A nanobody against 8-oxo-dGTP diphosphatase

We begin with a nanobody of 124 residues that lies against a patch of strands and loops on its target, an 8-oxo-dGTP diphosphatase from Gammaproteobacteria. Every structure and outcome we discuss comes from a computer prediction, not a measurement.

Here is the target: MISECVSFLLIQDEQVLLEKRADDKASDPSLIAIPGGHIEPGESQLDTLIRELKEELDVIPDSHHYLCSLYHPTNELQLIHYYVIPSWTGQIKSLEAETVFWHEMQSAPIDVAADVVAVSEYFRVYSSL

And here is the starting design: EVQLLESGGGEVQPGGSLRLSCAASGFTFSDYAMSWYRQAPGKQREWVSTIFKDGFTIYAESVKGRFTISRDNAKNTLYLQMSSLRAEDTAVYYCARLRTKGAVLDSVESVDVWGQGTLVTVKP

The two are predicted to dock like this:
């Protein structure tokens, strides 16, 4: 069974927002990852993006850009759609994760292999713009 | 009663070193991420470093490479080893227990228990 998810790269001053996942999460507990969530029945990727940004971080994206989609094997196979969020309205809160924090992308201590690839894709696409 | 008691502050010359300690009591220390924050005269309290339950550490850019956070769960103690101290490091340093969910490291709202603070003065 394939589960579809959206993850979002919030970018500020060459840093990306990471989360330390709560230890009671069903998948990837306690890992450091890019924030995101599952697409619910009837939602588009954009619907999910807006909902999850509000639910997890209490922000509204000012803009968004599709980056890539990657498979992530957990206890079930996930297909993760990654979006770049270069600006937003609201003050970031950590409403679901244990902690959120900014980190330099080049040395980001990401535990999730798909998220590492997504950061690499960001650099491939955005480093010459 | 939940308590965090800092010690180890004092005056030091530029380039010097200090080790701060924070004795924790009244809670299960190993269940919490712990942080140091600091507040210079006339400035807002700012995040310095965090150590998570699993030992992972993260630092503010201004102290990376100079400060080392550590914890001893057997002694319920948090440490901050400071080296290569500079005048801009002069501040009251606070031990902080982060709430178990909802922490944003550069926000003081992430802290559910503060220590009393210990003053570090780096002489001009």
């Amino acid at each position: 069974m394939i589960s579809e998810c959206v993850s979002f790269l919030l970018i500020q001053d060459e840093q990306v927002l990471l989360e330390k996942r709560a230890d009671d999460k069903a998948s990837d507990p306690s890992l450091i990852a890019i924030p995101g969530g599952h697409i619910e029945p009837g939602e588009s990727q954009l619907d999910t993006l807006i909902r999850e940004l509000k639910e997890e971080l209490d922000v509204i994206p000012d803009s968004h850009h599709y980056l890539c989609s990657l498979y992530h094997p957990t206890n079930e196979l996930q297909l993760i759609h990654y979006y770049v969020i270069p600006s937003w309205t609201g003050q970031i809160k950590s409403l679901e994760a244990e902690t959120v924090f900014w980190h330099e992308m080049q040395s980001a201590p990401i535990d999730v292999a798909a998220d590492v690839v997504a950061v690499s894709e960001y650099f491939r696409v955005y480093s010459s713009l | 009663e939940v308590q965090l008691l800092e010690s180890g502050g004092g005056e030091v010359q530029p380039g010097g070193s200090l080790r701060l300690s924070c004795a924790a009591s009244g809670f299960t220390f190993s269940d919490y991420a712990m942080s140091w924050y600091r507040q210079a005269p006339g400035k807002q309290r700012e995040w310095v470093s965090t150590i998570f339950k699993d030992g992972f550490t993260i630092y503010a850019e201004s102290v990376k490479g100079r400060f080392t956070i550590s914890r001893d769960n057997a002694k319920n103690t948090l440490y901050l080893q400071m080296s290569s101290l500079r005048a801009e490091d002069t501040a009251v340093y606070y031990c902080a227990r982060l709430r178990t969910k909802g922490a944003v490291l550069d926000s003081v709202e992430s802290v559910d228990v503060w220590g009393q603070g210990t003053l570090v003065t780096v002489k001009p």

We number each chain sequentially, without an antibody scheme. In the binder's CDR3, G102, A103 and L105 pair their backbone with the target strand at E98 and V100, while binder V104 rests against target K93, S94 and V100. CDR2 adds hydrophobic contacts through F52, F56 and I58. Salt bridges join binder K53, D54 and K101 to target D23, K20 and D24, respectively. Each step makes replacements in the current lead, the best design so far, and is judged against it.

1. We try K53→R in CDR2, and predicted binding is about the same. Lysine pairs with target D23; arginine keeps that salt bridge and also reaches target E98. The extra pairing brings no clear benefit, perhaps because exposed charges are already well served by water. We keep lysine.

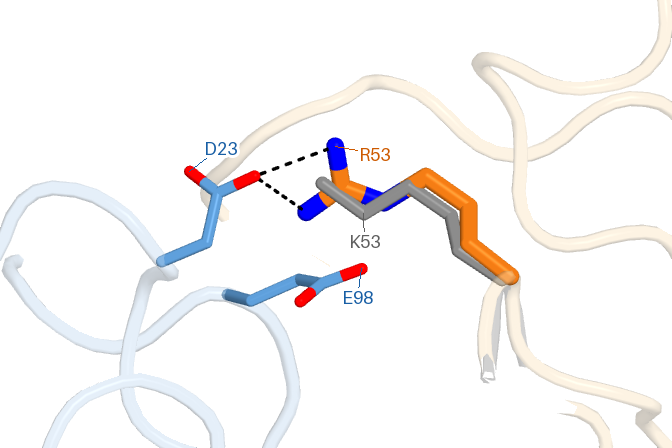
K53→R, with the old side chain in gray, the new one in orange, and target D23 and E98 in blue. The close-ups each come from a single predicted structure, whose polar contacts are dashed; only those that persist from model to model count as bonds in the text.

2. G102→N, in CDR3, is predicted to weaken binding. Glycine shares a backbone hydrogen bond with target E98. The asparagine variant cannot be placed reliably on the target, so we have no new contacts to explain the loss. Glycine stays.

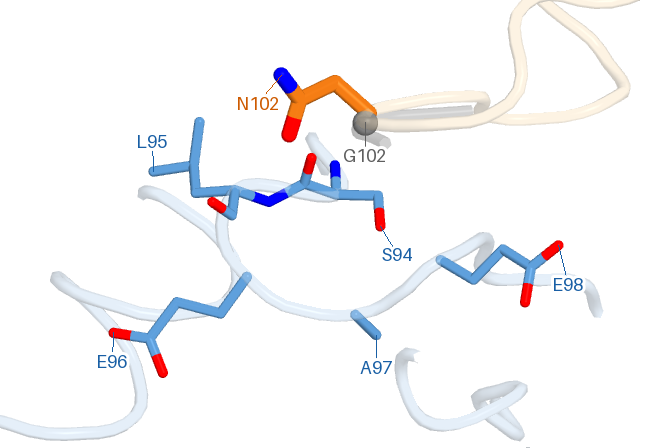
G102→N beside the target stretch from S94 to E98.

3. Together, I58→W, A103→Y and L105→M score below the current lead. Tryptophan keeps isoleucine's contact with target H103 but loses F101. Tyrosine preserves the backbone pairing and adds hydrogen bonds with target E98 and T99. Methionine, like leucine, lies against target F101 and bonds to V100, but trades packing against T99 for a backbone hydrogen bond. Added bonds evidently guarantee nothing. We cannot single out a culprit, and none of the three is kept.

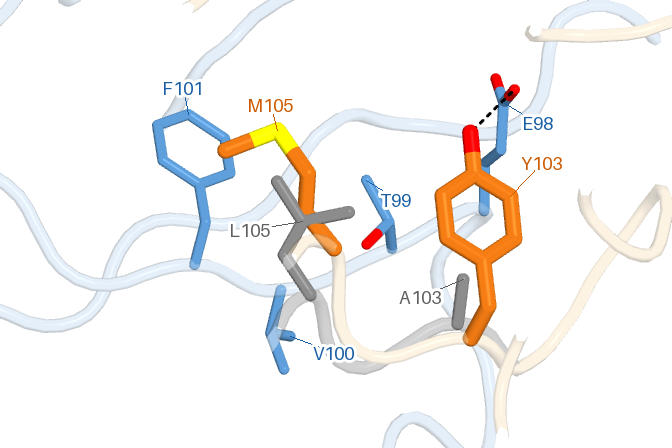
A103→Y and L105→M along target E98, T99, V100 and F101.

4. With D54→S, predicted binding is much weaker. Aspartate forms a salt bridge with target K20, and the serine variant has no dependable pose. A short, neutral serine cannot supply that charge, which suggests that the bridge helps anchor CDR2. We retain aspartate.

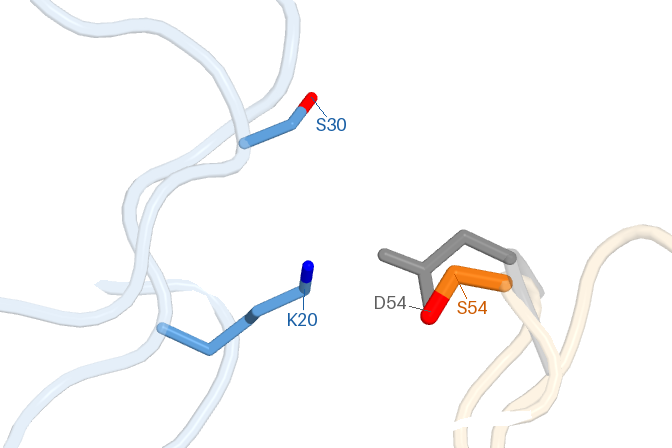
D54→S near target K20 and S30.

5. I58→V leaves predicted binding essentially unchanged. Isoleucine touches target F101 and H103, whereas valine, one carbon smaller, reaches only F101. The H103 contact therefore seems dispensable, but with nothing gained we stay with isoleucine.

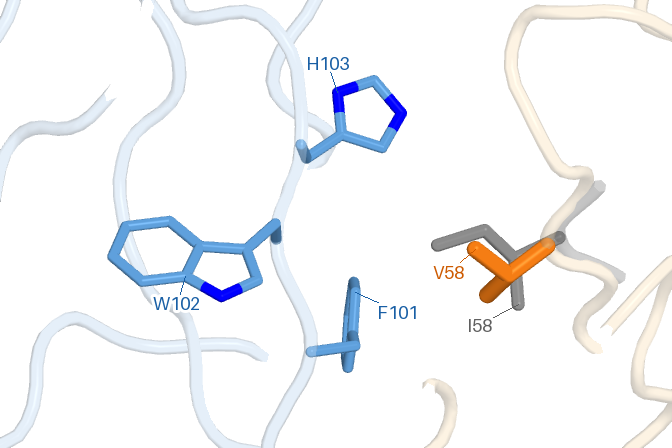
I58→V with target F101, W102 and H103.

6. Next comes D106→R, which scores far below the current lead. Aspartate only grazes target W102, yet with arginine the whole placement becomes uncertain. Such a faint contact does not explain so large a loss; arginine's length or positive charge may be hard to accommodate here. The replacement is dropped.

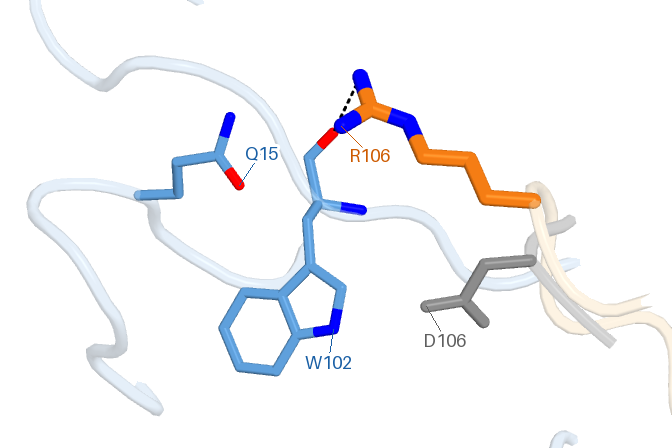
D106→R with target Q15 and W102.

7. We combine I58→L, G102→N and D106→N, and predicted binding is far weaker. The original residues meet target F101 and H103, the E98 backbone and, faintly, W102; the variant gives no trustworthy arrangement to compare. G102→N was unfavorable alone and may contribute, but this step cannot tell us what either companion does. The current lead stands.

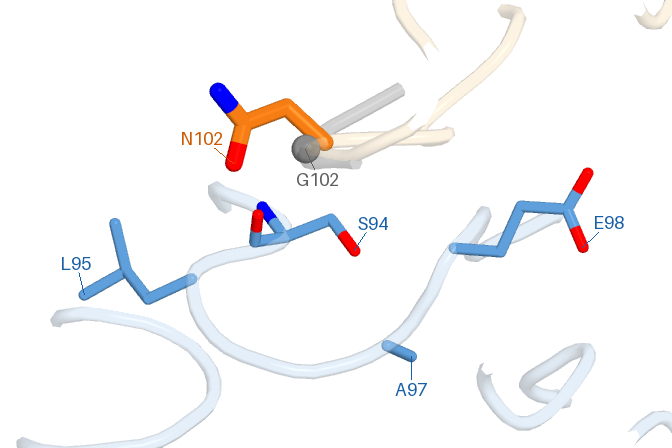
G102→N, with the variant laid onto the earlier design's pose, near target S94, L95, A97 and E98.

8. K101→N scores about level with the current lead. The binder gives up its salt bridge to target D24, and asparagine merely brushes target E98. Compare that with step 4: salt bridges can apparently differ greatly in worth, and this one seems to carry little. Lysine remains.

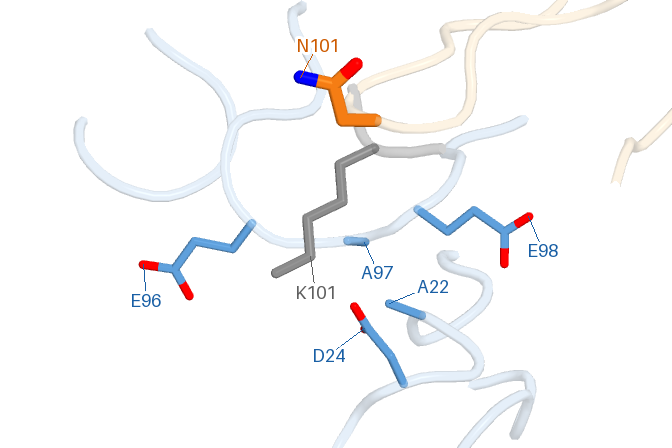
K101→N among target A22, D24, E96, A97 and E98.

9. V104→G is predicted to weaken binding sharply. Valine nestles against target K93, S94 and V100, while the glycine variant finds no convincing position. Removing the side chain takes away hydrophobic surface and frees the backbone, and either could unsettle CDR3 along the target strand. We hold on to valine.

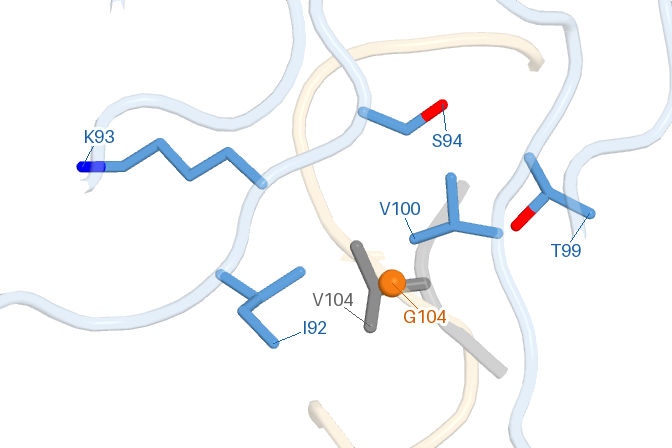
V104→G facing target I92, K93, S94, T99 and V100.

10. Now we combine K53→R, G102→D and L105→A, and predicted binding is stronger. The salt bridge from binder position 53 moves from target D23 to E98. The backbone bond at binder position 102 moves from target E98 to S94, and the aspartate leans on target L95. Alanine gives up leucine's packing against target T99 and F101, but keeps the backbone bond to V100 and adds one to T99. Neighbors adjust too: binder F52 and F56 now reach target F101, and binder A103 exchanges its bond to target E98 and its packing against T99 for a backbone hydrogen bond to T99. The loops appear to settle differently, though no single replacement can take the credit. All three enter the current lead.

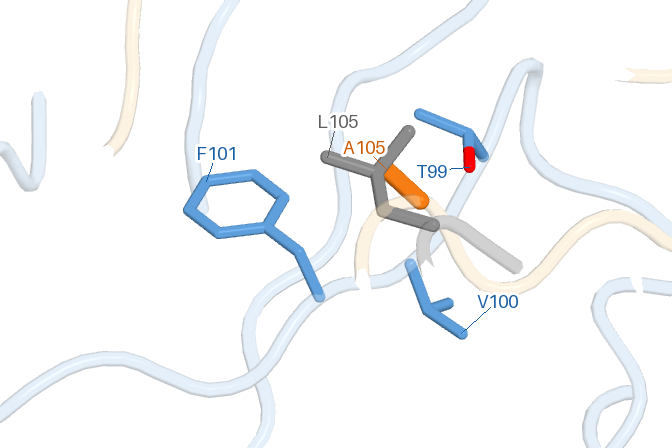
L105→A beside target T99, V100 and F101.

11. I58→W, D102→H and V104→H, made together, score far below that new lead. Beforehand, isoleucine touches target F101, aspartate meets target S94 and L95, and valine sits against target I92 and V100. Afterward, no reliable pose emerges. A bulky, polar histidine may fit poorly in valine's hydrophobic spot, but the other replacements could matter as well. We discard the set.

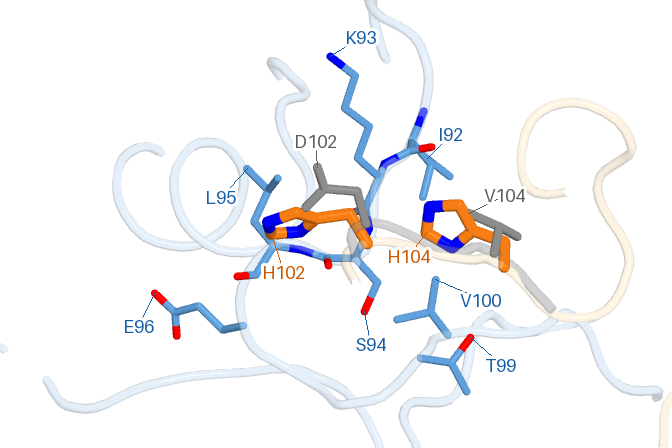
V104→H and D102→H, with the variant laid onto the earlier design's pose, near target I92 to E96, T99 and V100.

12. On its own, D106→N is predicted to strengthen binding greatly. In the current lead, aspartate already lies against target F101 and W102 and hydrogen-bonds to the W102 backbone, and asparagine does the same. Nearby, binder D102 leaves target S94 and L95 for K93, and binder A105 loses its bond to target T99. These contacts do not explain the gain. Plausibly, a neutral amide is easier to bury beside aromatic rings than a carboxylate of similar size, and it can also donate hydrogen bonds. Notice that this replacement belonged to the losing set in step 7, on a different background. We carry it forward.

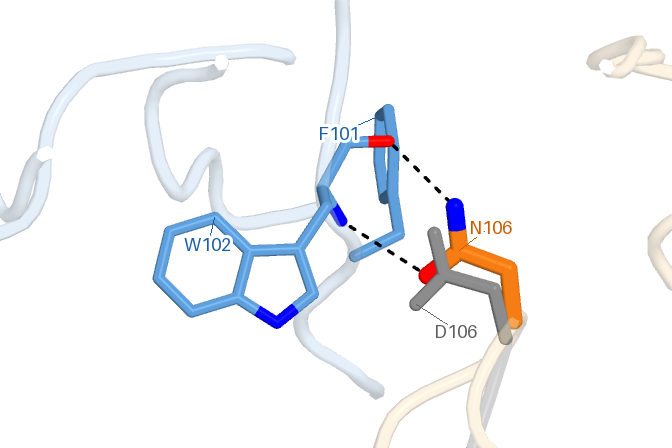
D106→N against target F101 and W102.

13. Moving to CDR1, we find that A33→F scores above the current lead. Alanine makes no consistent contact, whereas phenylalanine reaches target E98 and T99. Binder D102 also regains its backbone bond with target S94. The ring probably fills space beside the strand that a methyl group leaves empty. Phenylalanine joins the current lead.

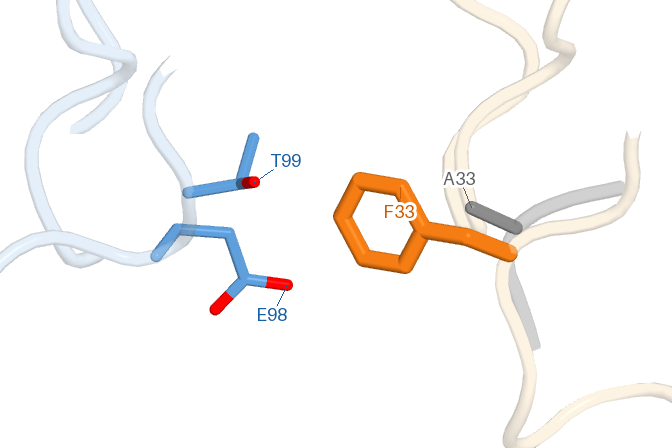
A33→F next to target E98 and T99.

14. D102→G restores the starting residue, with little change in predicted binding. Glycine loses aspartate's contact with target K93 but preserves the backbone bond to S94. In this setting the backbone seems to matter more than the acidic side chain. Aspartate stays.

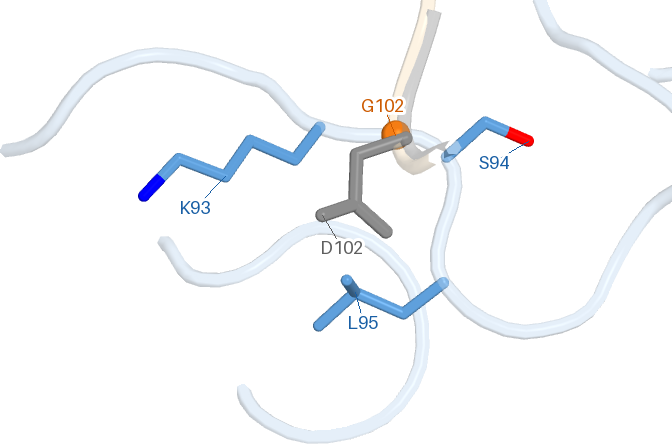
D102→G alongside target K93, S94 and L95.

15. Another reversal, R53→K, scores roughly the same as the current lead. Either residue forms a salt bridge with target E98, and in the lysine variant binder K64 also gains a hydrogen bond to target S107. As in step 1, the two positive side chains look interchangeable. We keep arginine.

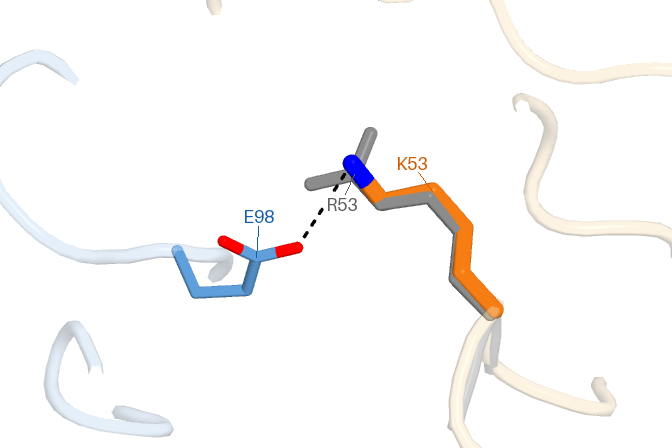
R53→K opposite target E98.

16. With N106→Y, predicted binding is weaker. Tyrosine still lies against target F101 and W102 and hydrogen-bonds to W102, but the bond to that residue's backbone is gone. Elsewhere, binder F56 and V104 gain contacts with target F101 and K93, respectively, while binder E61 loses target E104 and binder D102 loses target K93 and S94. The large ring may push the binder out of its closer fit. Asparagine is retained.

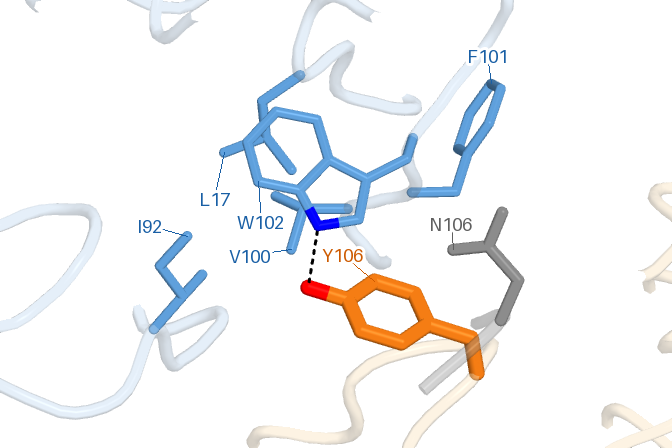
N106→Y with target L17, I92, V100, F101 and W102.

The best design overall is thus the one from step 13. It carries A33→F, K53→R, G102→D, L105→A and D106→N, its interface is modelled with confidence, and its predicted binding is far stronger than at the start.

Here is its sequence: EVQLLESGGGEVQPGGSLRLSCAASGFTFSDYFMSWYRQAPGKQREWVSTIFRDGFTIYAESVKGRFTISRDNAKNTLYLQMSSLRAEDTAVYYCARLRTKDAVANSVESVDVWGQGTLVTVKP

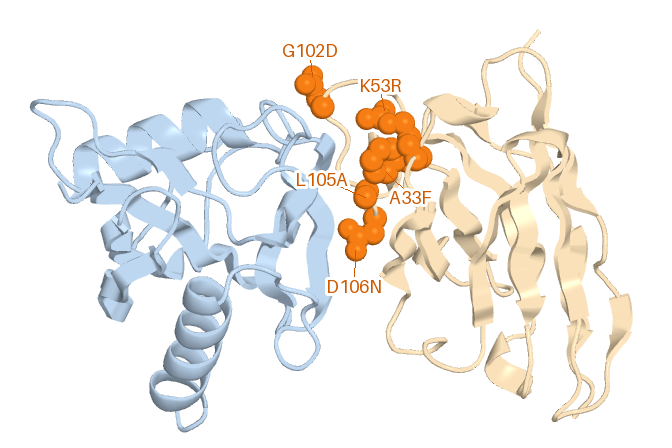
The whole final complex, with the target in pale blue, the binder in pale orange, and side chains that differ from the start as orange spheres.

So what does this target want? The predictions favor a CDR3 that lays its backbone along target T99 and V100, with alanines at binder positions 103 and 105 in the best design. They favor a compact hydrophobic valine at binder position 104, against target I92 and V100. The clearest single gain comes from a small neutral amide at binder position 106, which meets target F101 and W102 and bonds to the W102 backbone.

Around that core, the predictions favor an aromatic ring at binder position 33, over target E98 and T99, and an acid at binder position 54, facing target K20. Binder F52, F56 and I58 supply further hydrophobic contact, although those two phenylalanines are never varied. Elsewhere the binder has some latitude: lysine or arginine at 53, isoleucine or valine at 58, lysine or asparagine at 101, and glycine or aspartate at 102 score alike where compared.

The predictions argue against losing the binder's acid at 54, stripping the side chain from 104, or putting arginine or tyrosine at 106, and, at least in the starting design, against asparagine at 102. Tryptophan at 58, tyrosine at 103 and histidine at 102 or 104 appear only in losing combinations, so treat them with caution while remembering that their individual effects are unknown.